The binder covered a patch of strands, flanking loops and a short stretch of helix on a putative pre-16S rRNA nuclease from Gammaproteobacteria.

Target sequence: MSNRPVPQIKPNQTYLGFDFGTKRIGVSIGQTITFTAKPLGNVKAVEGIPNWQTLDDYVQEWQPDGFVVGMPLNMDGSVSEMSQRANKFANRLHGRFGKPSFNQDERLSTRDARDRLENDPRYEQWKKHPVDSLAAVIILEDWFNLHRQEQSD

Starting minibinder, 66 residues: PPVSPRKIKADVEMFMDVMNAFKRENGGTLTPAQKAELERQKAQLVEKLGNDPRYYRIFDEEYAKQ

In silico complex, binder last:
């Protein structure tokens, strides 16, 4: 029924993933050759306003082609206050850096995020990272899985 | 601008994650199809970085950790 716009993922693109929070925002990095992600750390925020210098530094170092921001919708799919703030953050990323910013519905991917993380074979390498940065890995990899295309011709 | 060594390392580590996932699917070894896919990904990563020779050095370092 719905024919929603689908992001056009190309090979050789780099993405930053975000687990938004009003005091901290988790950050991950991924790319569209392997469709995997890694935790990078987090960004301090004050009432949802991120430290923009820290974000500038991430963007300059990692040179992303786009951003993926998790959306903590209510379970019935309605907009929550937190999802409104996350959407505003996604718009601010686009406005500041001029790169596309995408939303990832967290309802299906993060209901049991701690259990998913602790059962991930990569967890031993990652467990000293902040939980929100690990959540940003899940967000970005789920976005990749939802939107990846088959092998290029 | 030149690609940072940290970005190259992250790309190689993400490649190693795919290789290790393939091995777990196949009892610790790689099938011919998995090997072909890994070679394709490696070629794309090397091309993405402009055939930077640092990629091979960092690749070797990451293989040594296996």
């Amino acid at each position: 029924m719905s024919n929603r716009p689908v992001p056009q993922i190309k090979p050789n693109q780099t993405y930053l993933g975000f687990d938004f929070g009003t005091k901290r925002i988790g950050v991950s990095i991924g790319q569209t050759i392997t469709f995997t992600a890694k935790p990078l750390g987090n960004v301090k925020a004050v009432e949802g306003i991120p430290n923009w210098q820290t974000l500038d530094d991430y963007v300059q170092e990692w040179q992303p082609d786009g951003f993926v921001v998790g959306m903590p919708l209510n379970m019935d799919g309605s907009v929550s206050e937190m999802s409104q703030r996350a959407n505003k953050f996604a718009n601010r990323l686009h406005g500041r850096f001029g790169k596309p910013s995408f939303n990832q519905d967290e309802r299906l991917s993060t209901r049991d995020a701690r259990d998913r993380l602790e059962n991930d074979p990569r967890y031993e390498q990652w467990k000293k990272h902040p939980v929100d940065s690990l959540a940003a890995v899940i967000i970005l990899e789920d976005w990749f899985n939802l939107h990846r295309q088959e092998q290029s011709d | 601008p030149p690609v940072s060594p940290r970005k190259i390392k992250a790309d190689v580590e993400m490649f190693m994650d795919v290789m290790n996932a393939f091995k777990r699917e196949n009892g610790g070894t790689l099938t011919p199809a998995q090997k072909a896919e890994l070679e394709r990904q490696k070629a794309q990563l090397v091309e993405k970085l402009g055939n930077d020779p640092r990629y091979y050095r960092i690749f070797d370092e990451e293989y040594a950790k296996q």

The binder's first helix ran from target Glu61 and Trp62, across the strands carrying Gln31 and Lys38, to Pro121 and Arg122. Its second helix lay against the target's Ile33 loop. All structures and binding effects here were computed, not measured, and may be mistaken. Each variant was made from and compared with the template, meaning the best design up to that point.

## Variant 1: R54K

Binder Arg54, in the third helix, had no lasting contact with the target. Judged against the template, the R54K variant's predicted hold was far looser, and it could not be placed reliably on the target. The charge was conserved, and the contacts did not explain the loss.

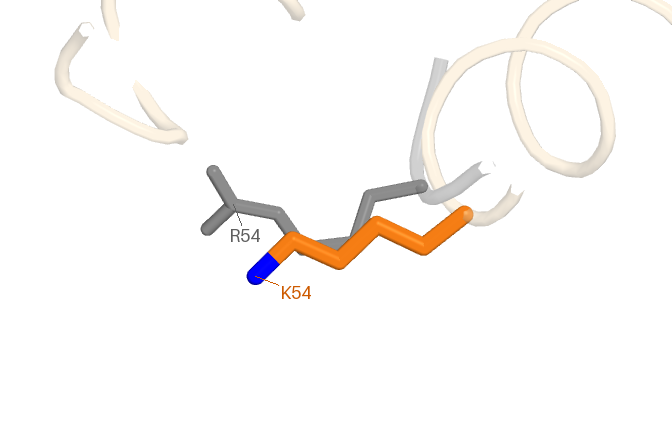
R54K, with the old side chain gray and the new one orange; target residues, blue in close-ups, were too distant to draw. Dashes in these pictures mark polar contacts in a single prediction; the text follows the consensus of the predictions, so the two can differ.

## Variant 2: M14E, V18I and L45E

In the first helix, binder Met14 lay across target Gly30, Gln31, Thr36, Ala37 and Lys38, and binder Val18 met target Thr34. Leu45, in the binder's second helix, rested on target Ile33. With M14E, V18I and L45E in place, predicted binding fell sharply, and no dependable pose emerged. Burying carboxylates where nonpolar side chains had packed was probably costly, although no mutation was tested alone.

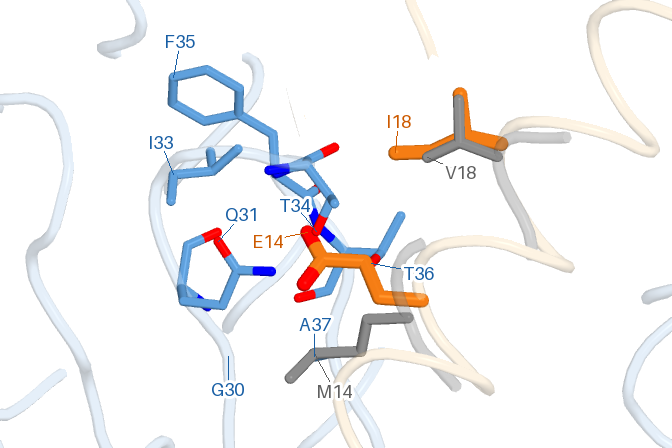
M14E and V18I, laid onto the template's pose beside target Gln31, Thr34 and Ala37.

## Variant 3: D11P, E13I and M14T

Along the first helix, binder Asp11 grazed target Gln31, binder Glu13 formed a salt bridge with target Lys38, and binder Met14 covered the strands. Modelled engagement by the variant carrying D11P, E13I and M14T waned greatly, leaving its placement uncertain. A helix-breaking proline, a missing salt bridge or threonine's short reach could each have contributed.

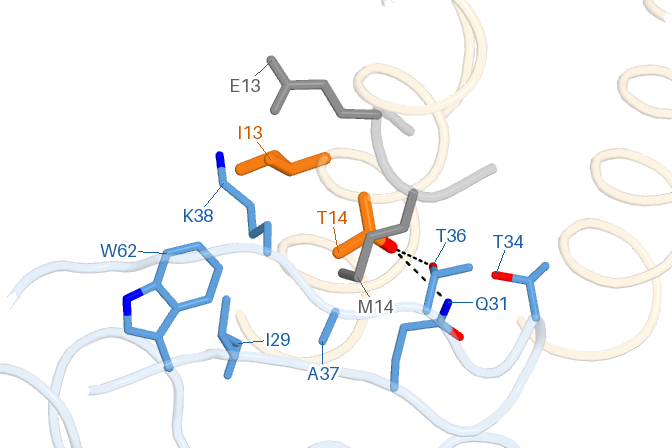
M14T and E13I near target Gln31, Thr36, Ala37 and Lys38.

## Variant 4: K48E

Binder Lys48, in the second helix, touched target Asn12 and Ile33 and hydrogen-bonded to Thr14. The predicted consequence of K48E for complex formation was a large loss, with no trustworthy pose. Glutamate is shorter, oppositely charged and unable to donate lysine's hydrogen bond, any of which might have mattered.

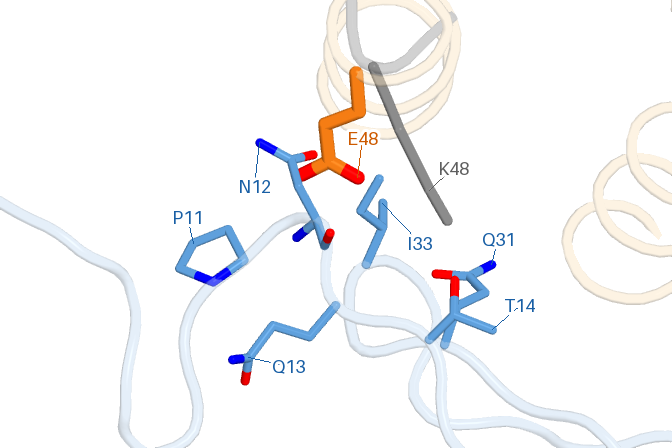
K48E, laid onto the template's pose near target Asn12, Thr14 and Ile33.

## Variant 5: P5E, Q41M and Q44M

Binder Pro5, in the first helix, had no regular partner. In the second helix, binder Gln41 and Gln44 both touched target Ile33, the former also reaching Thr34. Against the template, P5E, Q41M and Q44M gave a firmer predicted hold, and all three were carried forward.

Both methionines met target Ile33. Binder Met44 also reached target Pro11 and made a backbone hydrogen bond with Asn12, while binder Glu5 stayed free. Elsewhere, hydrogen bonds involving backbone atoms joined binder Pro1 to target Gln63 and binder Lys48 to target Asn12. Methionine plausibly suited the nonpolar isoleucine and proline better than glutamine had, but the credit belonged to the set.

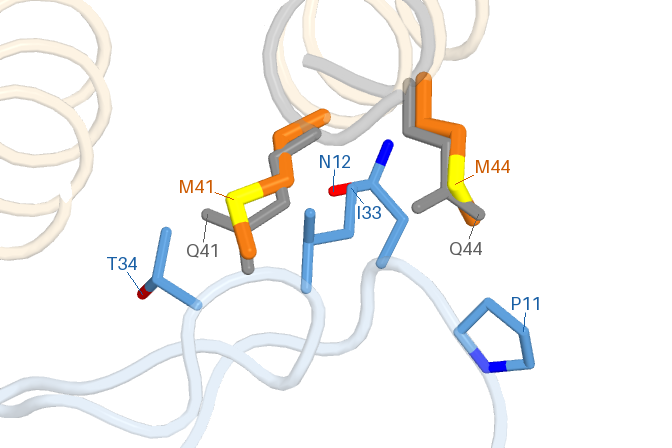
Q44M and Q41M beside target Pro11, Asn12, Ile33 and Thr34.

## Variant 6: K7Y, M41E and K48R

Binder Lys7, in the first helix, hydrogen-bonded to target Thr14 and leaned on Trp62. Binder Met41 covered target Ile33, and binder Lys48 now engaged target Asn12 and Asp65. With K7Y, M41E and K48R in place, computed binding fell steeply, and no reliable pose was found. Either a bulky ring near target Trp62 or a charge against Ile33 could have been responsible.

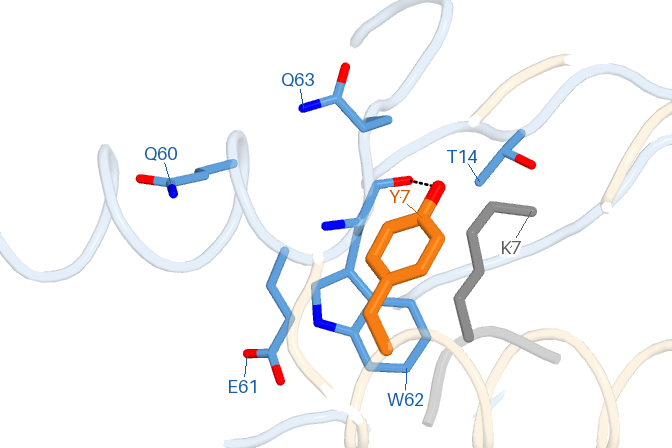
K7Y near target Thr14, Glu61, Trp62 and Gln63.

## Variant 7: K48R

Binder Lys48 hydrogen-bonded to the backbone of target Asn12 and formed a salt bridge with Asp65. With K48R alone, predicted engagement persisted essentially unchanged, and the template was kept.

The arginine lay against target Asn12, Gln31 and Ile33 and hydrogen-bonded to Thr14. Alongside K48E, this suggested a preference for a long, positive hydrogen-bond donor. It also implied that variant 6's loss involved K7Y, M41E or the combination.

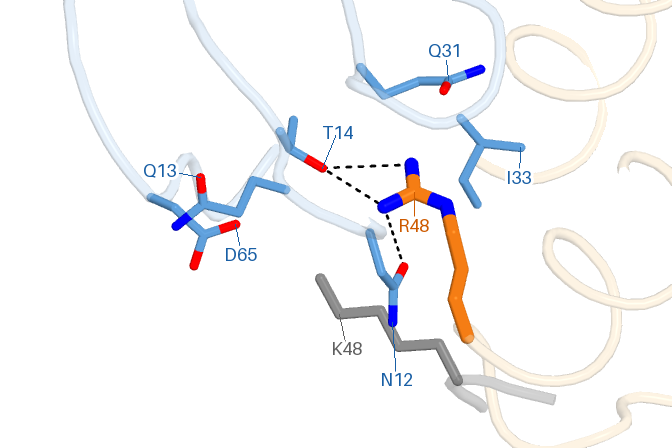
K48R among target Asn12, Thr14, Gln31, Ile33 and Asp65.

## Variant 8: P1Y

Binder Pro1, in the N-terminal loop, made a backbone hydrogen bond with target Gln63. P1Y made no appreciable difference to predicted complex formation and was not retained. The tyrosine found no stable partner and the bond disappeared, so that contact appeared dispensable.

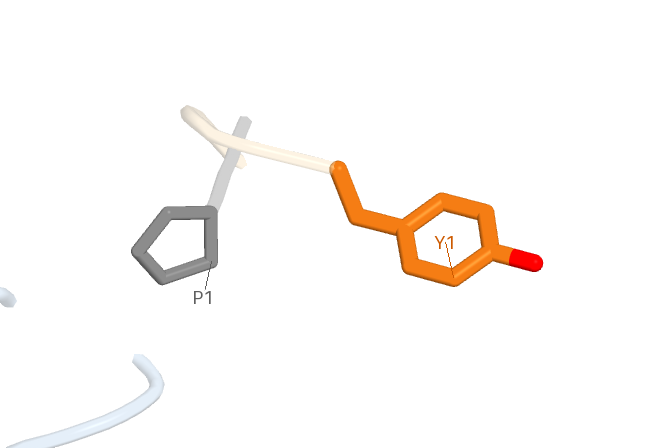
P1Y, with the old binder laid onto the new pose and no target residue near enough to draw.

## Variant 9: D17Y

Binder Asp17, in the first helix, formed a salt bridge with target Arg122. Compared with the template's, the D17Y variant's modelled hold was much looser.

The binder adopted a different pose, with the tyrosine against target Thr36, Ala37 and Lys38 and hydrogen-bonded to Arg122 and the Ala37 backbone. The ring probably did not fit the original arrangement, and its new contacts apparently failed to compensate.

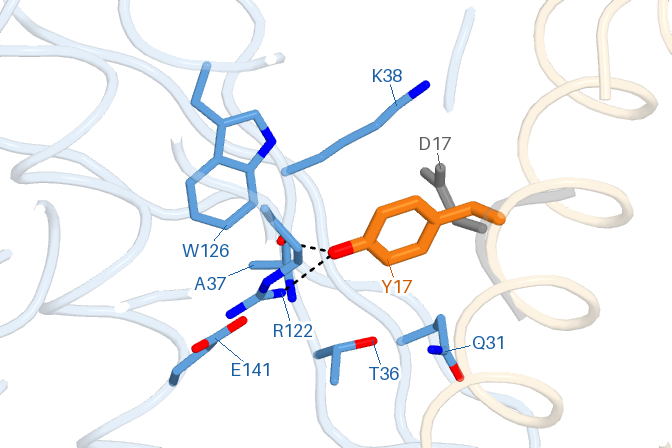
D17Y near target Thr36, Ala37, Lys38 and Arg122, with the old binder laid onto the new pose.

## Variant 10: P1T, V3S and R6Y

In the binder's opening loop, Pro1 bonded to target Gln63, which binder Val3 only brushed. Binder Arg6, in the first helix, rested on target Trp62 and formed a salt bridge with Glu61. With P1T, V3S and R6Y in place, predicted binding fell heavily.

The pose shifted, and binder Tyr6 hydrogen-bonded to the backbone of target Pro39. Neither new loop residue held a contact, and binder Lys7 lost target Thr14. Removing the arginine anchor was a plausible cause, though not an isolated one.

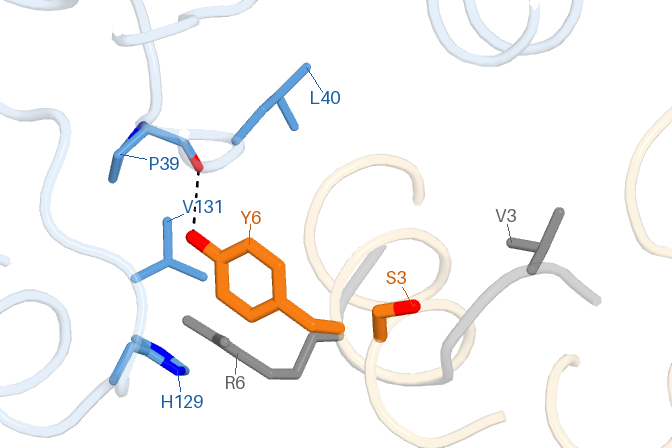
R6Y and V3S with target Pro39, Leu40, His129 and Val131, the old binder laid onto the new pose.

## Variant 11: R6K, A10E and R24V

Binder Arg6 paired with target Glu61. Further along the first helix, binder Ala10 sat against target Trp62 and binder Arg24 against target Pro121. After R6K, A10E and R24V, computed engagement waned markedly.

Binder Lys6 kept target Trp62 but lost Glu61, binder Glu10 touched target Lys38 and Trp62, and binder Val24 scarcely reached target Pro121. Positive charge alone seemed insufficient to preserve the salt bridge, although crowding at binder position 10 could also have disturbed it.

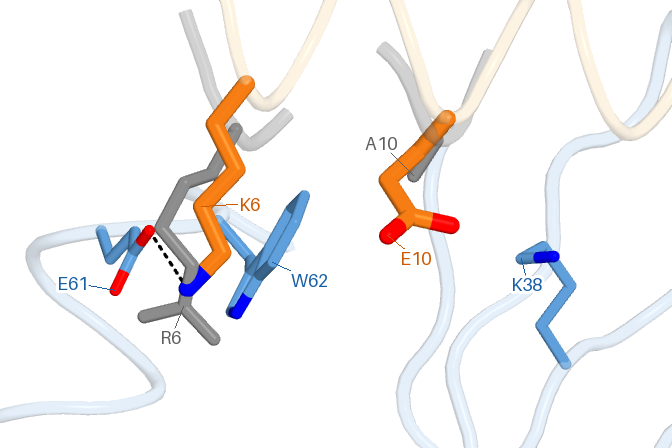
R6K and A10E beside target Lys38, Glu61 and Trp62.

## Variant 12: R6M, A10L and R24K

The same binder residues, Arg6, Ala10 and Arg24, were replaced where they met target Glu61, Trp62 and Pro121. For complex formation, R6M, A10L and R24K brought a large predicted loss.

Binder Met6 touched target Trp62 without the salt bridge, binder Leu10 reached target Ile29, Lys38 and Trp62, and binder Lys24 made only glancing contact. Binder Lys7 also lost target Thr14. Added nonpolar packing apparently could not replace the polar contacts.

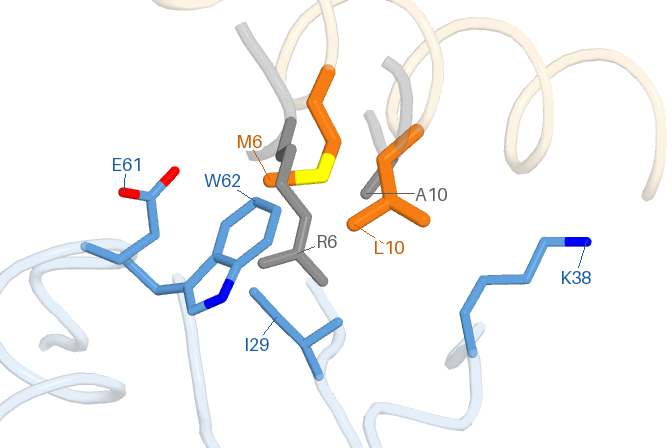
A10L and R6M beside target Ile29, Lys38, Glu61 and Trp62.

## Variant 13: L49Y

Binder Leu49, in the second helix, had no persistent target contact. Judged against the template, the L49Y variant's predicted hold was firmer, and it became the new template.

The tyrosine had no steady partner on the target either. Binder Asp11 settled against target Gln31 and binder Met41 against target Thr34, while hydrogen bonds to target Asn12 were lost. The effect may have been indirect, perhaps through altered helix packing.

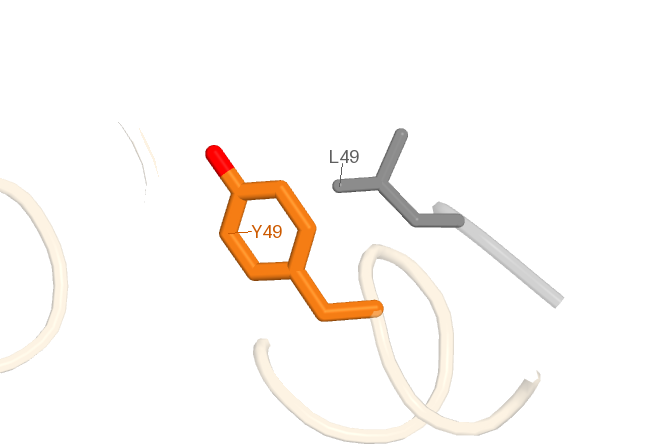
L49Y, with no target residue close enough to draw.

## Variant 14: P1L, M14L and D17N

Binder Pro1 bonded to target Gln63, binder Met14 covered the strands, and binder Asp17 touched target Arg122. With P1L, M14L and D17N in place, predicted binding stayed about level, and the template stood.

Binder Leu1 kept the backbone bond, and binder Leu14 covered target Gly30, Gln31, Thr36, Ala37 and Lys38. Binder Asn17 only skimmed target Arg122 and Gln125. Leucine seemed an adequate nonpolar substitute for methionine, and the aspartate's charge looked inessential in this combination.

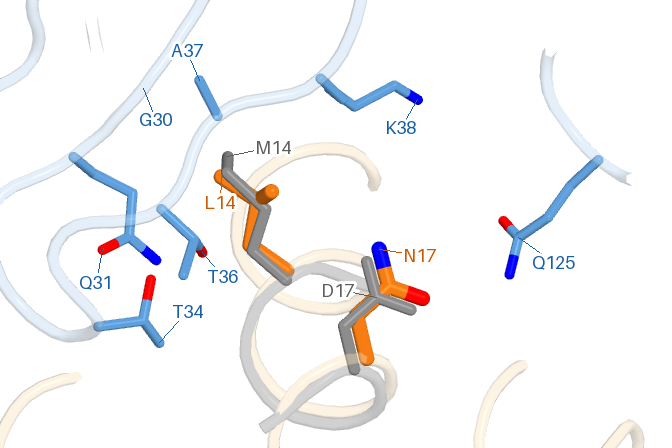
M14L and D17N with target Gly30, Gln31, Ala37, Lys38 and Gln125.

## Variant 15: K7W, V18S and M44Y

Binder Lys7 contacted target Thr14 and Trp62, binder Val18 met target Thr34, and binder Met44 spanned target Pro11, Asn12 and Ile33. Predicted engagement waned severely with K7W, V18S and M44Y, and the binder could not be confidently positioned. The large rings may have crowded the interface while serine gave up nonpolar contact, but their effects were not separable.

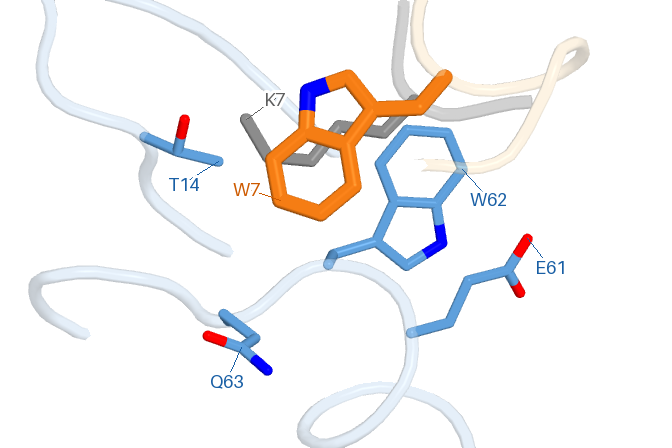
K7W near target Thr14, Glu61, Trp62 and Gln63.

## Variant 16: E47R

Binder Glu47, in the second helix, lightly touched target Asn12. E47R made little difference to modelled complex formation and was not kept. The arginine's contact with that residue was equally faint, so the position was probably too peripheral for charge reversal to matter.

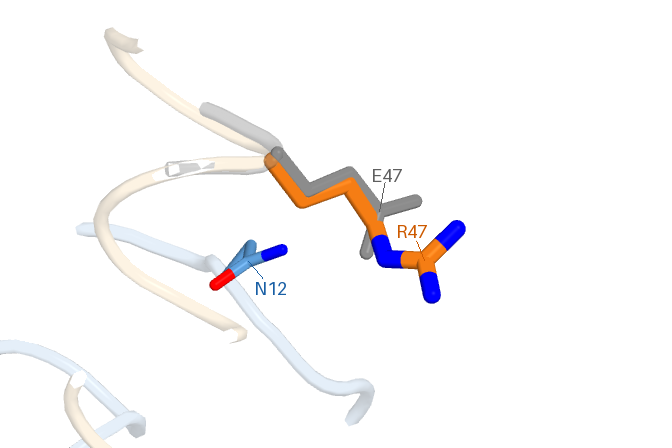
E47R beside target Asn12.

## Variant 17: S4F

Binder Ser4, in the opening loop, hydrogen-bonded to target Glu61. The S4F variant's predicted hold was neither clearly firmer nor looser, and the template remained. The ring rested against target Glu61, while binder Pro2 gained a backbone hydrogen bond with target Gln63. These contacts may have offset the serine's lost bond.

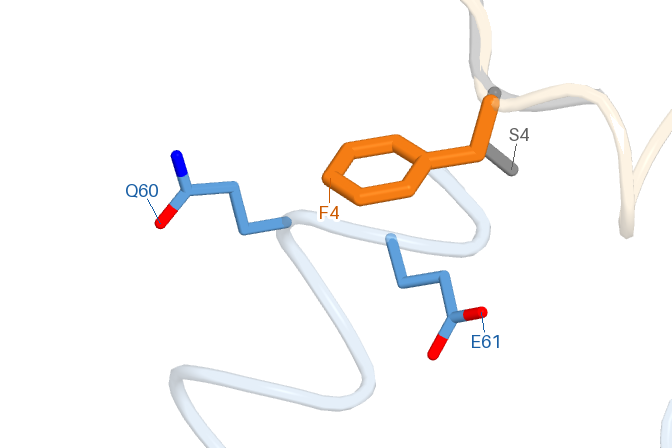
S4F beside target Gln60 and Glu61.

## The resulting design and the target's preferences

The best design was variant 13, carrying P5E, Q41M, Q44M and L49Y. Its predicted binding was far better than the starting design's, and its interface was modelled with confidence.

Final sequence: PPVSERKIKADVEMFMDVMNAFKRENGGTLTPAQKAELERMKAMLVEKYGNDPRYYRIFDEEYAKQ

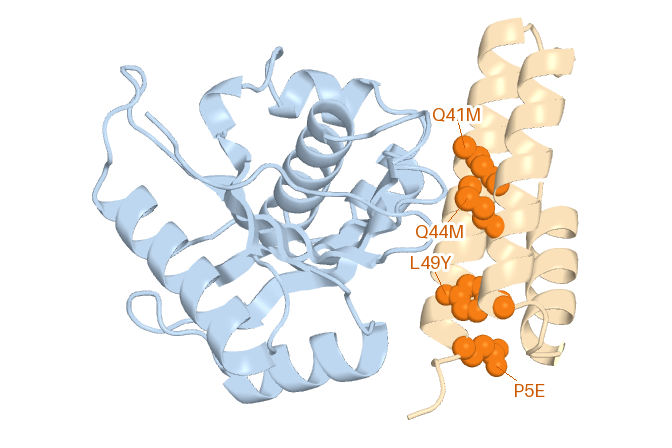
The whole final complex, with the target pale blue, the binder pale orange and side chains that differ from the start as orange spheres.

On the binder's first helix, the predictions favored Arg6 against target Glu61 and Trp62, Lys7 reaching target Thr14, and a small Ala10 beside target Trp62. Binder Glu13 paired with target Lys38, methionine or leucine at binder position 14 covered the strands, and binder Val18 met target Thr34. These preferences were inferred from combined mutations, so each remained tentative.

On the second helix, the predictions favored nonpolar Met41, Met44 and Leu45 around target Ile33, with lysine or arginine at binder position 48 near target Thr14. Away from direct contact, they preferred tyrosine to leucine at binder position 49 and arginine to lysine at 54. Binder positions 1, 4 and 47 tolerated the single mutations tried.

The clearest interface changes to avoid in the binder were glutamate at 48 and tyrosine at 17. With less certainty, the predictions also argued against proline within the first helix, aromatic rings at 6, 7 or 44, and acidic side chains at the packing positions 14, 41 and 45.